Engineer: The target is the protein with UniProt accession A3DCH1, or one domain of it: NDLLYERTFDEGLCFPWHTCEDSGGKCDFAVVDVPGEPGNKAFRLTVIDKGQNKWSVQMRHRGITLEQGHTYTVRFTIWSDKSCRVYAKIGQMGEPYTEYWNNNWNPFNLTPGQKLTVEQNFTMNYPTDDTCEFTFHLGGELAAGTPYYVYLDDVSLYDP

The starting binder is a nanobody: QLQLVESGGGLVQPGGSLRLSCEASGFTFSDTSMFWYRQAPGKQRELVAFISTSGSTMYADSVKGRFTISRDNAKNTVYLQMNSLRPEDTAIYYCAKDRATPSGTEAYWGKGTPVTVSS

In silico complex, binder last:
Amino acid sequence: NDLLYERTFDEGLCFPWHTCEDSGGKCDFAVVDVPGEPGNKAFRLTVIDKGQNKWSVQMRHRGITLEQGHTYTVRFTIWSDKSCRVYAKIGQMGEPYTEYWNNNWNPFNLTPGQKLTVEQNFTMNYPTDDTCEFTFHLGGELAAGTPYYVYLDDVSLYDP
Amino acid sequence: QLQLVESGGGLVQPGGSLRLSCEASGFTFSDTSMFWYRQAPGKQRELVAFISTSGSTMYADSVKGRFTISRDNAKNTVYLQMNSLRPEDTAIYYCAKDRATPSGTEAYWGKGTPVTVSS
């Protein structure tokens, strides 16, 4: 039981993954072939301008409901052609922006040429919330020298 | 003052076409990605289409190939061309954007334009 509609991008589709630009941030997206992996595609974010804030450049999947008492497994593979950081979180897409998972408030470090695969569990201890999103913040102090690419693949939010 | 004003909705027969427009004001339109959402009676609002500031697009699978989102930055307008309409496309259609707040971003919605697909 995966909460995400699109997880692998392998058919060239990305719905409902999209981008957000805020406070001077600028980015774009495409679904692209992964070199050396026949049949594998990834969501590629192009970071064009980092903007002022960490949330100024995002790639995100909305339409998520987290049910109280459930333990979820978060998994994704992410990489970049530059040394940069990414702040990943699952939480409310509006005020008060409660974050239900965020790797204990720690961004991930990406190293060129190295794919990072993350797998973690979290338990939803709050009341059931149907206003959630899975988002990756890449703006502001998180960014490398622009422009550059960040790739997302094999992303999952699993409810056993 | 920020405004999103949708128009172009109406009653249409299955297989017909409509073109929705959303005129924007109160912000720098060319720097803003735009969305179309729809809400059918008794259902949650759902994402239909997205267009980035660079013109890259994303569509719900149920409308891909039938609907086309586009933008005209000179007119501060985003469009939704809806072809081959089906009864299940009946909904109120909203354009939307992200709006900055002191703590992050939130959705900002137009008032919507109703579309009814019925024989």

Where do they meet?

Analyst: On a patch of target strands and loops. The binder's CDR2 lays Phe50 and Met58 against a surface that includes target His18 and Phe29, while its small polar residues hydrogen-bond to target Glu21 and Asp28. In CDR3, Asp98 forms a salt bridge with target Arg60, and Ser103 and Thr105 meet target Tyr97. Numbering is sequential along each chain and follows no antibody scheme. All structures and outcomes here are computed predictions, not laboratory measurements.

Engineer: What does A107Q do in CDR3?

Analyst: It is predicted to bind far worse than the start. Binder Ala107 has no stable contact with the target, and with glutamine there the complex has no reliable pose. The contacts don't explain the loss.

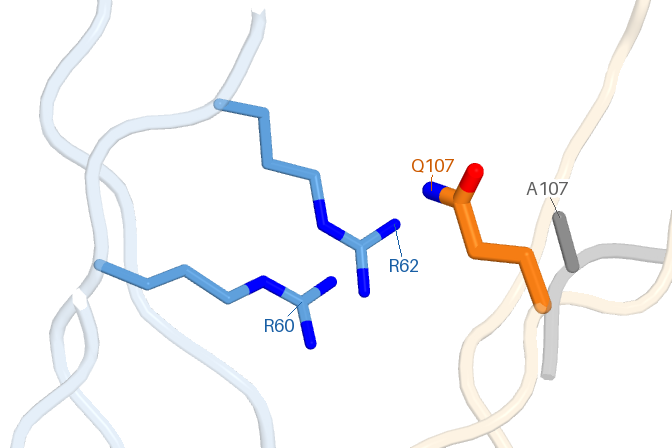
A107Q with target Arg60 and Arg62; close-ups show the old side chain in gray, the new one in orange and target residues in blue. Throughout, dashed lines are the polar contacts of just the one model drawn; the description keeps to bonds found in a majority of the models.

Engineer: And A107E at the same position?

Analyst: That is predicted to strengthen binding, and it becomes the current lead. Glu107 forms a salt bridge with target Arg62, which alanine cannot do. Glutamine is similar in size but neutral, so the negative charge probably supplies the benefit.

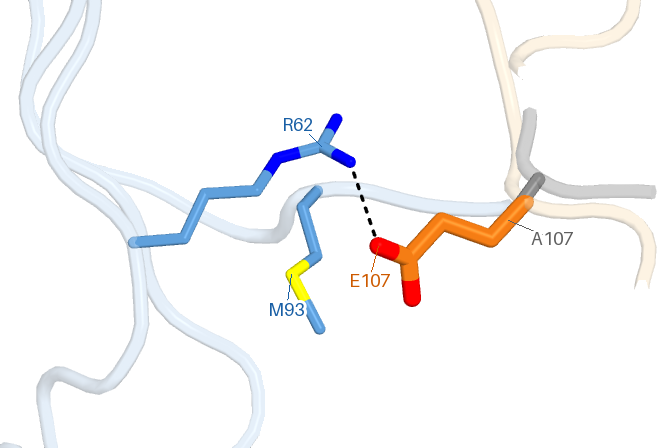
A107E with target Arg62 and Met93.

Engineer: How does S56T fare on that background?

Analyst: It probably ranks lower, so Ser56 stays. Either residue at this CDR2 position hydrogen-bonds to target Asp28 and rests against Phe29. Elsewhere, binder Thr53 loses a hydrogen bond to target Lys26, while new contacts include a salt bridge from binder Asp31 to that lysine. These mixed shifts give no clear cause.

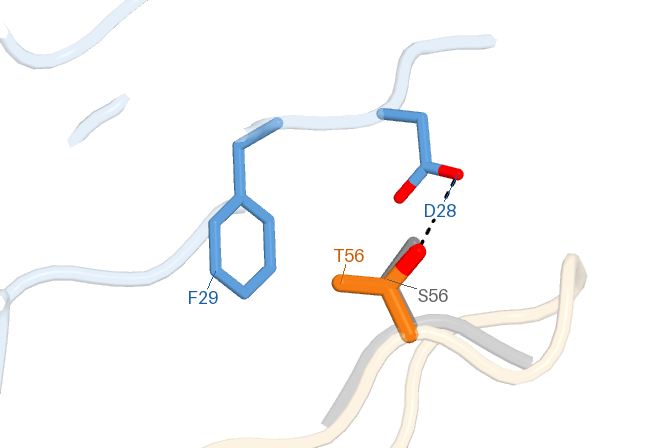
S56T with target Asp28 and Phe29.

Engineer: What about E107G?

Analyst: It is predicted to be very damaging. Glycine removes the salt bridge to target Arg62, and the binder's placement becomes uncertain. The start docks without that bridge, so added flexibility in CDR3 may also contribute.

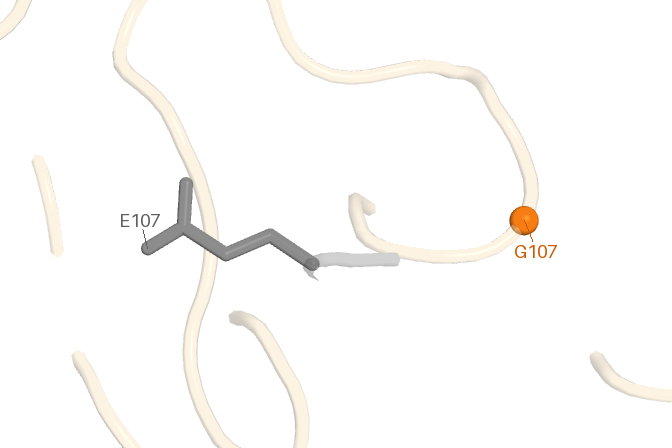
E107G, with the previous binder superimposed on the new pose and no target residues drawn.

Engineer: What happens with S52R in CDR2?

Analyst: This variant ranks far below the current lead. Binder Ser52 hydrogen-bonds to target Asp28. Arginine could in principle pair with that acid, but no dependable complex emerges, which suggests too little room for so long a side chain.

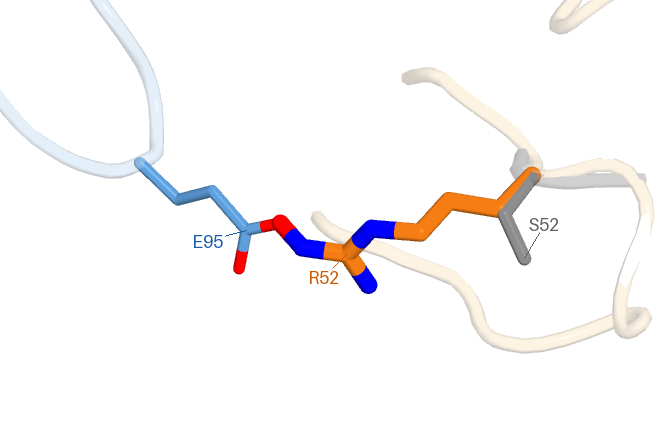
S52R with target Glu95, the previous binder superimposed on the new pose.

Engineer: How does E107D compare?

Analyst: It is predicted to weaken binding greatly, so Glu107 stays. Aspartate keeps the charge but is one carbon shorter, and the pose with the bridge to target Arg62 gives way to an uncertain one. Reach may matter as well as charge, though a missing bridge cannot be the whole explanation, since alanine lacks it too.

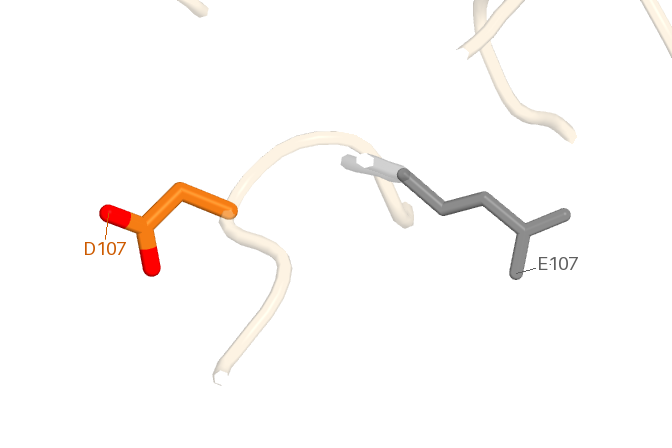
E107D, with the previous binder overlaid on the new pose and no target residues drawn.

Engineer: What does the pair T53N/T105G do?

Analyst: It ranks far lower. In the current lead, Thr53 in CDR2 hydrogen-bonds to target Glu21 and Lys26. Thr105 in CDR3 sits against target Cys20 and Asp22 and makes a backbone hydrogen bond to Tyr97. With both replaced, the binder cannot be placed reliably. Asparagine may fit poorly, or glycine may loosen the loop, but neither change can be blamed alone.

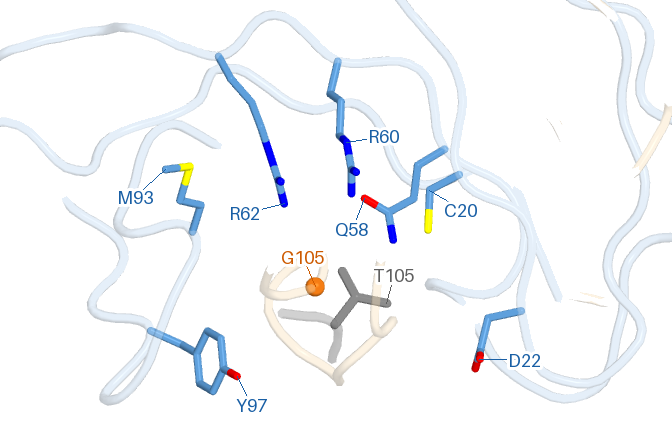
T105G with target Cys20, Asp22, Gln58, Arg60, Arg62, Met93 and Tyr97.

Engineer: And the pair T53S/T101V?

Analyst: It is predicted to bind far better, and both changes join Glu107 in the current lead. Ser53 keeps the hydrogen bonds to target Glu21 and Lys26 and adds a backbone hydrogen bond to Glu21. In CDR3, Val101 trades threonine's hydrogen bond to target Tyr97 for nonpolar contact with it. Shedding a methyl group may let position 53 settle closer, and valine may suit the aromatic ring, but their contributions cannot be separated.

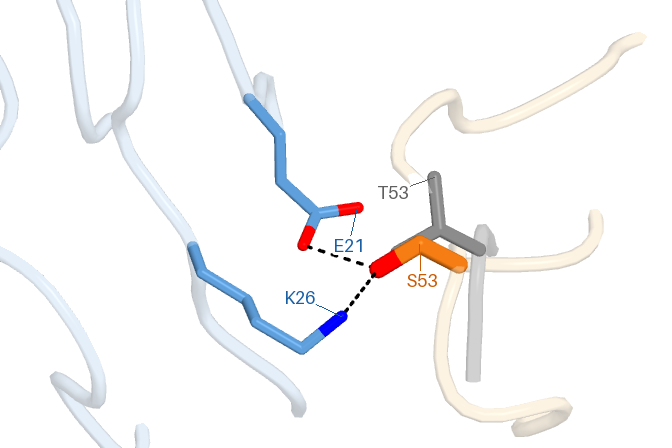
T53S with target Glu21 and Lys26.

Engineer: What about A100N, next door in CDR3?

Analyst: Predicted binding is worse, so the change is dropped. Binder Ala100 only grazes target Asp22 and Ser23. Asparagine hydrogen-bonds to both, using a backbone bond for Asp22, and leans against that aspartate. However, binder Thr105 loses its own contact with Asp22, so the larger side chain may be displacing a useful neighbour.

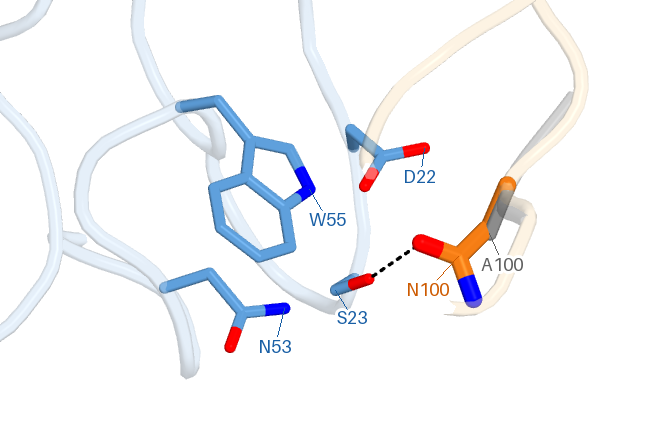
A100N with target Asp22, Ser23, Asn53 and Trp55.

Engineer: How does F35D in CDR1 fare?

Analyst: It is predicted to weaken binding sharply. Binder Phe35 lies against target His18, and the aspartate variant has no trustworthy pose. The likely costs are losing the ring's broad contact and putting a charge where water has limited access.

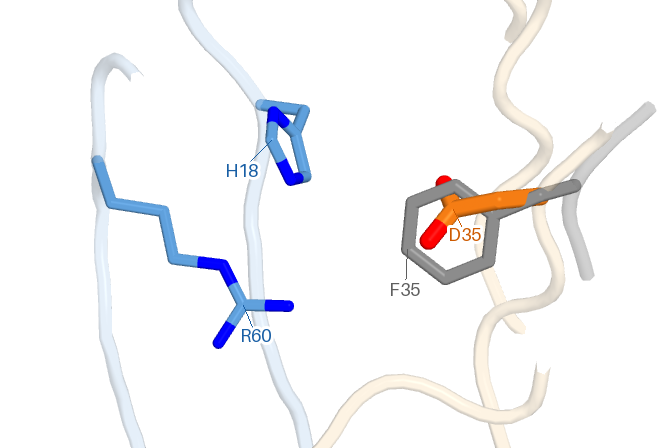
F35D with target His18 and Arg60.

Engineer: What does A100S do?

Analyst: It is predicted to be advantageous and is carried into the current lead. Ser100 turns alanine's marginal contact into hydrogen bonds with target Asp22 and Ser23, while binder Thr105 stays against Asp22. A hydroxyl seems small enough to engage this polar loop without crowding it.

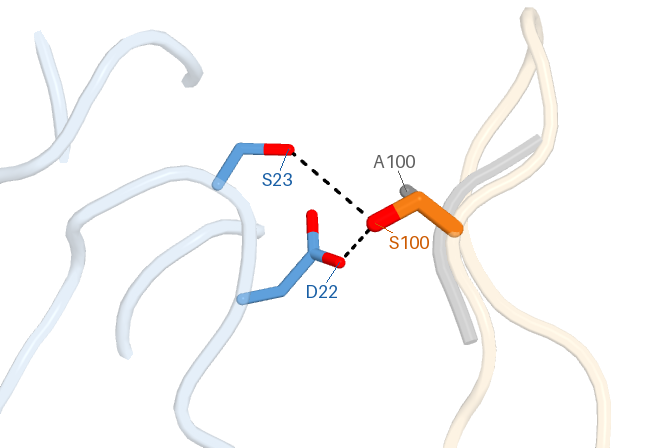
A100S with target Asp22 and Ser23.

Engineer: And S100Q from there?

Analyst: That ranks far lower. Glutamine touches both of serine's partners but hydrogen-bonds only to target Ser23. Despite some gains elsewhere, binder Thr105 loses its contact with target Asp22 and its backbone bond to Tyr97, and binder Ser53 loses its backbone bond to target Glu21. As with asparagine, extra bulk appears to disturb the surrounding fit.

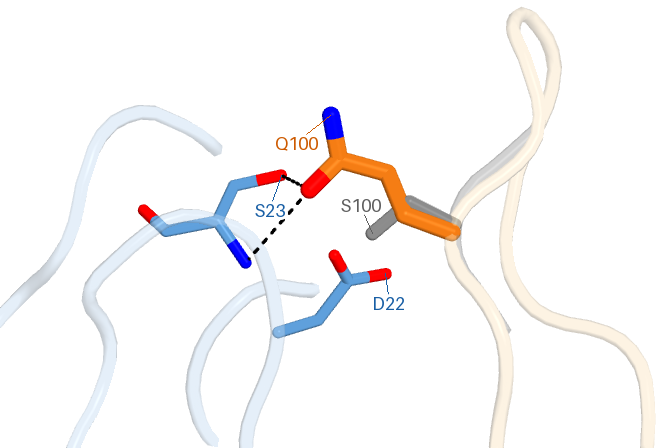
S100Q with target Asp22 and Ser23.

Engineer: What happens with S54R in CDR2?

Analyst: It is predicted to be tolerated, ranking about level, so the current lead keeps Ser54. Serine rests against target Asp28. Arginine also reaches target Lys26 and Ile48, forms a salt bridge with Glu21 and hydrogen-bonds to the Cys27 backbone, while binder Asp31 pairs with target Lys26. But arginine's positive charge sits near that lysine, binder Ser53 loses its backbone bond to target Glu21, and binder Ser100 loses its bond to target Ser23. The gains and costs plausibly cancel.

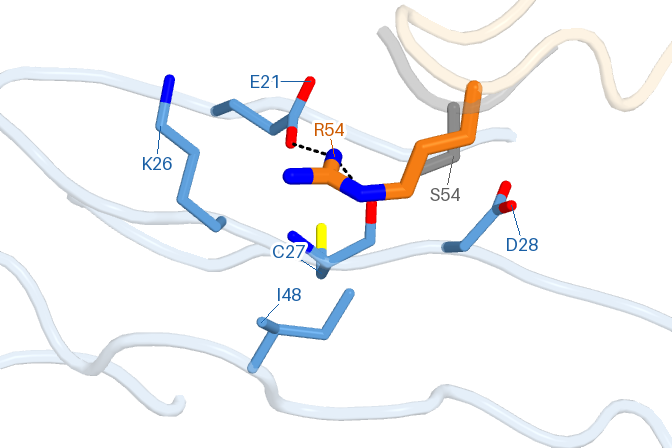
S54R with target Glu21, Lys26, Cys27, Asp28 and Ile48.

Engineer: How about S52Y/T105V?

Analyst: This variant is predicted to bind much worse. In the current lead, Ser52 bonds to target Asp28 and Thr105 meets target Asp22 and Tyr97; after the changes, no convincing arrangement is found. Crowding by tyrosine would agree with S52R, but valine's lack of a hydroxyl could also matter.

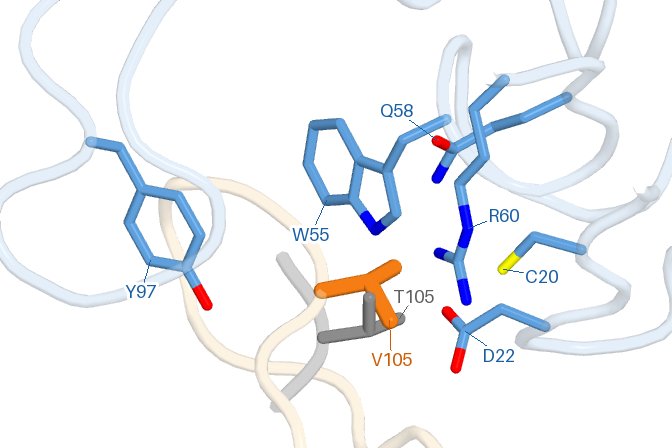
T105V with target Cys20, Asp22, Trp55, Gln58, Arg60 and Tyr97.

Engineer: Which design ranks highest overall?

Analyst: The one carrying T53S/A100S/T101V/A107E. It is predicted to bind far better than the start, with a confidently modelled interface: QLQLVESGGGLVQPGGSLRLSCEASGFTFSDTSMFWYRQAPGKQRELVAFISSSGSTMYADSVKGRFTISRDNAKNTVYLQMNSLRPEDTAIYYCAKDRSVPSGTEEYWGKGTPVTVSS

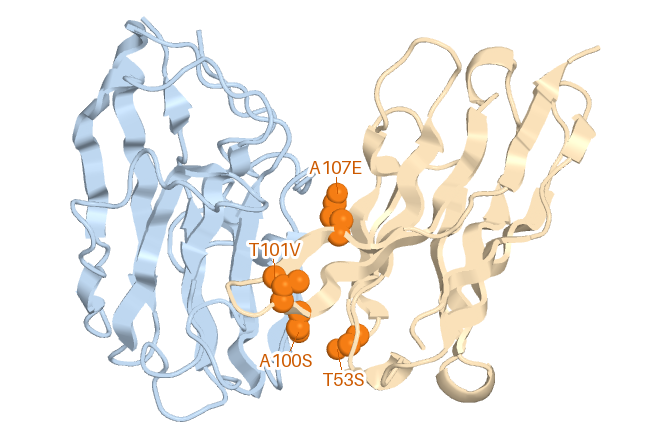
The whole final complex, with the target in pale blue, the binder in pale orange and side chains that differ from the start as orange spheres.

Engineer: What does this target want from a binder?

Analyst: The predictions favor a nonpolar core, with binder Phe35, Leu47, Phe50 and Met58 covering the patch formed by target Phe15, His18 and Phe29. Around it they favor small hydroxyl side chains: binder Ser33 and Ser53 for target Glu21, Ser52 and Ser56 for target Asp28, and Ser100 for target Asp22 and Ser23. Binder acids meet the target's arginines, Asp98 at Arg60 and specifically glutamate at 107 for Arg62. Binder Thr105 holds CDR3 against target Asp22 and Tyr97, while Ser53 and Val101 are supported only as a pair.

They disfavor bulk at binder positions 52 and 100, aspartate in place of Phe35, glutamine, glycine or aspartate at 107, and probably threonine at 56. Position 54 accepts arginine without predicted gain. Added contacts seem to help most when they leave the neighbouring ones intact.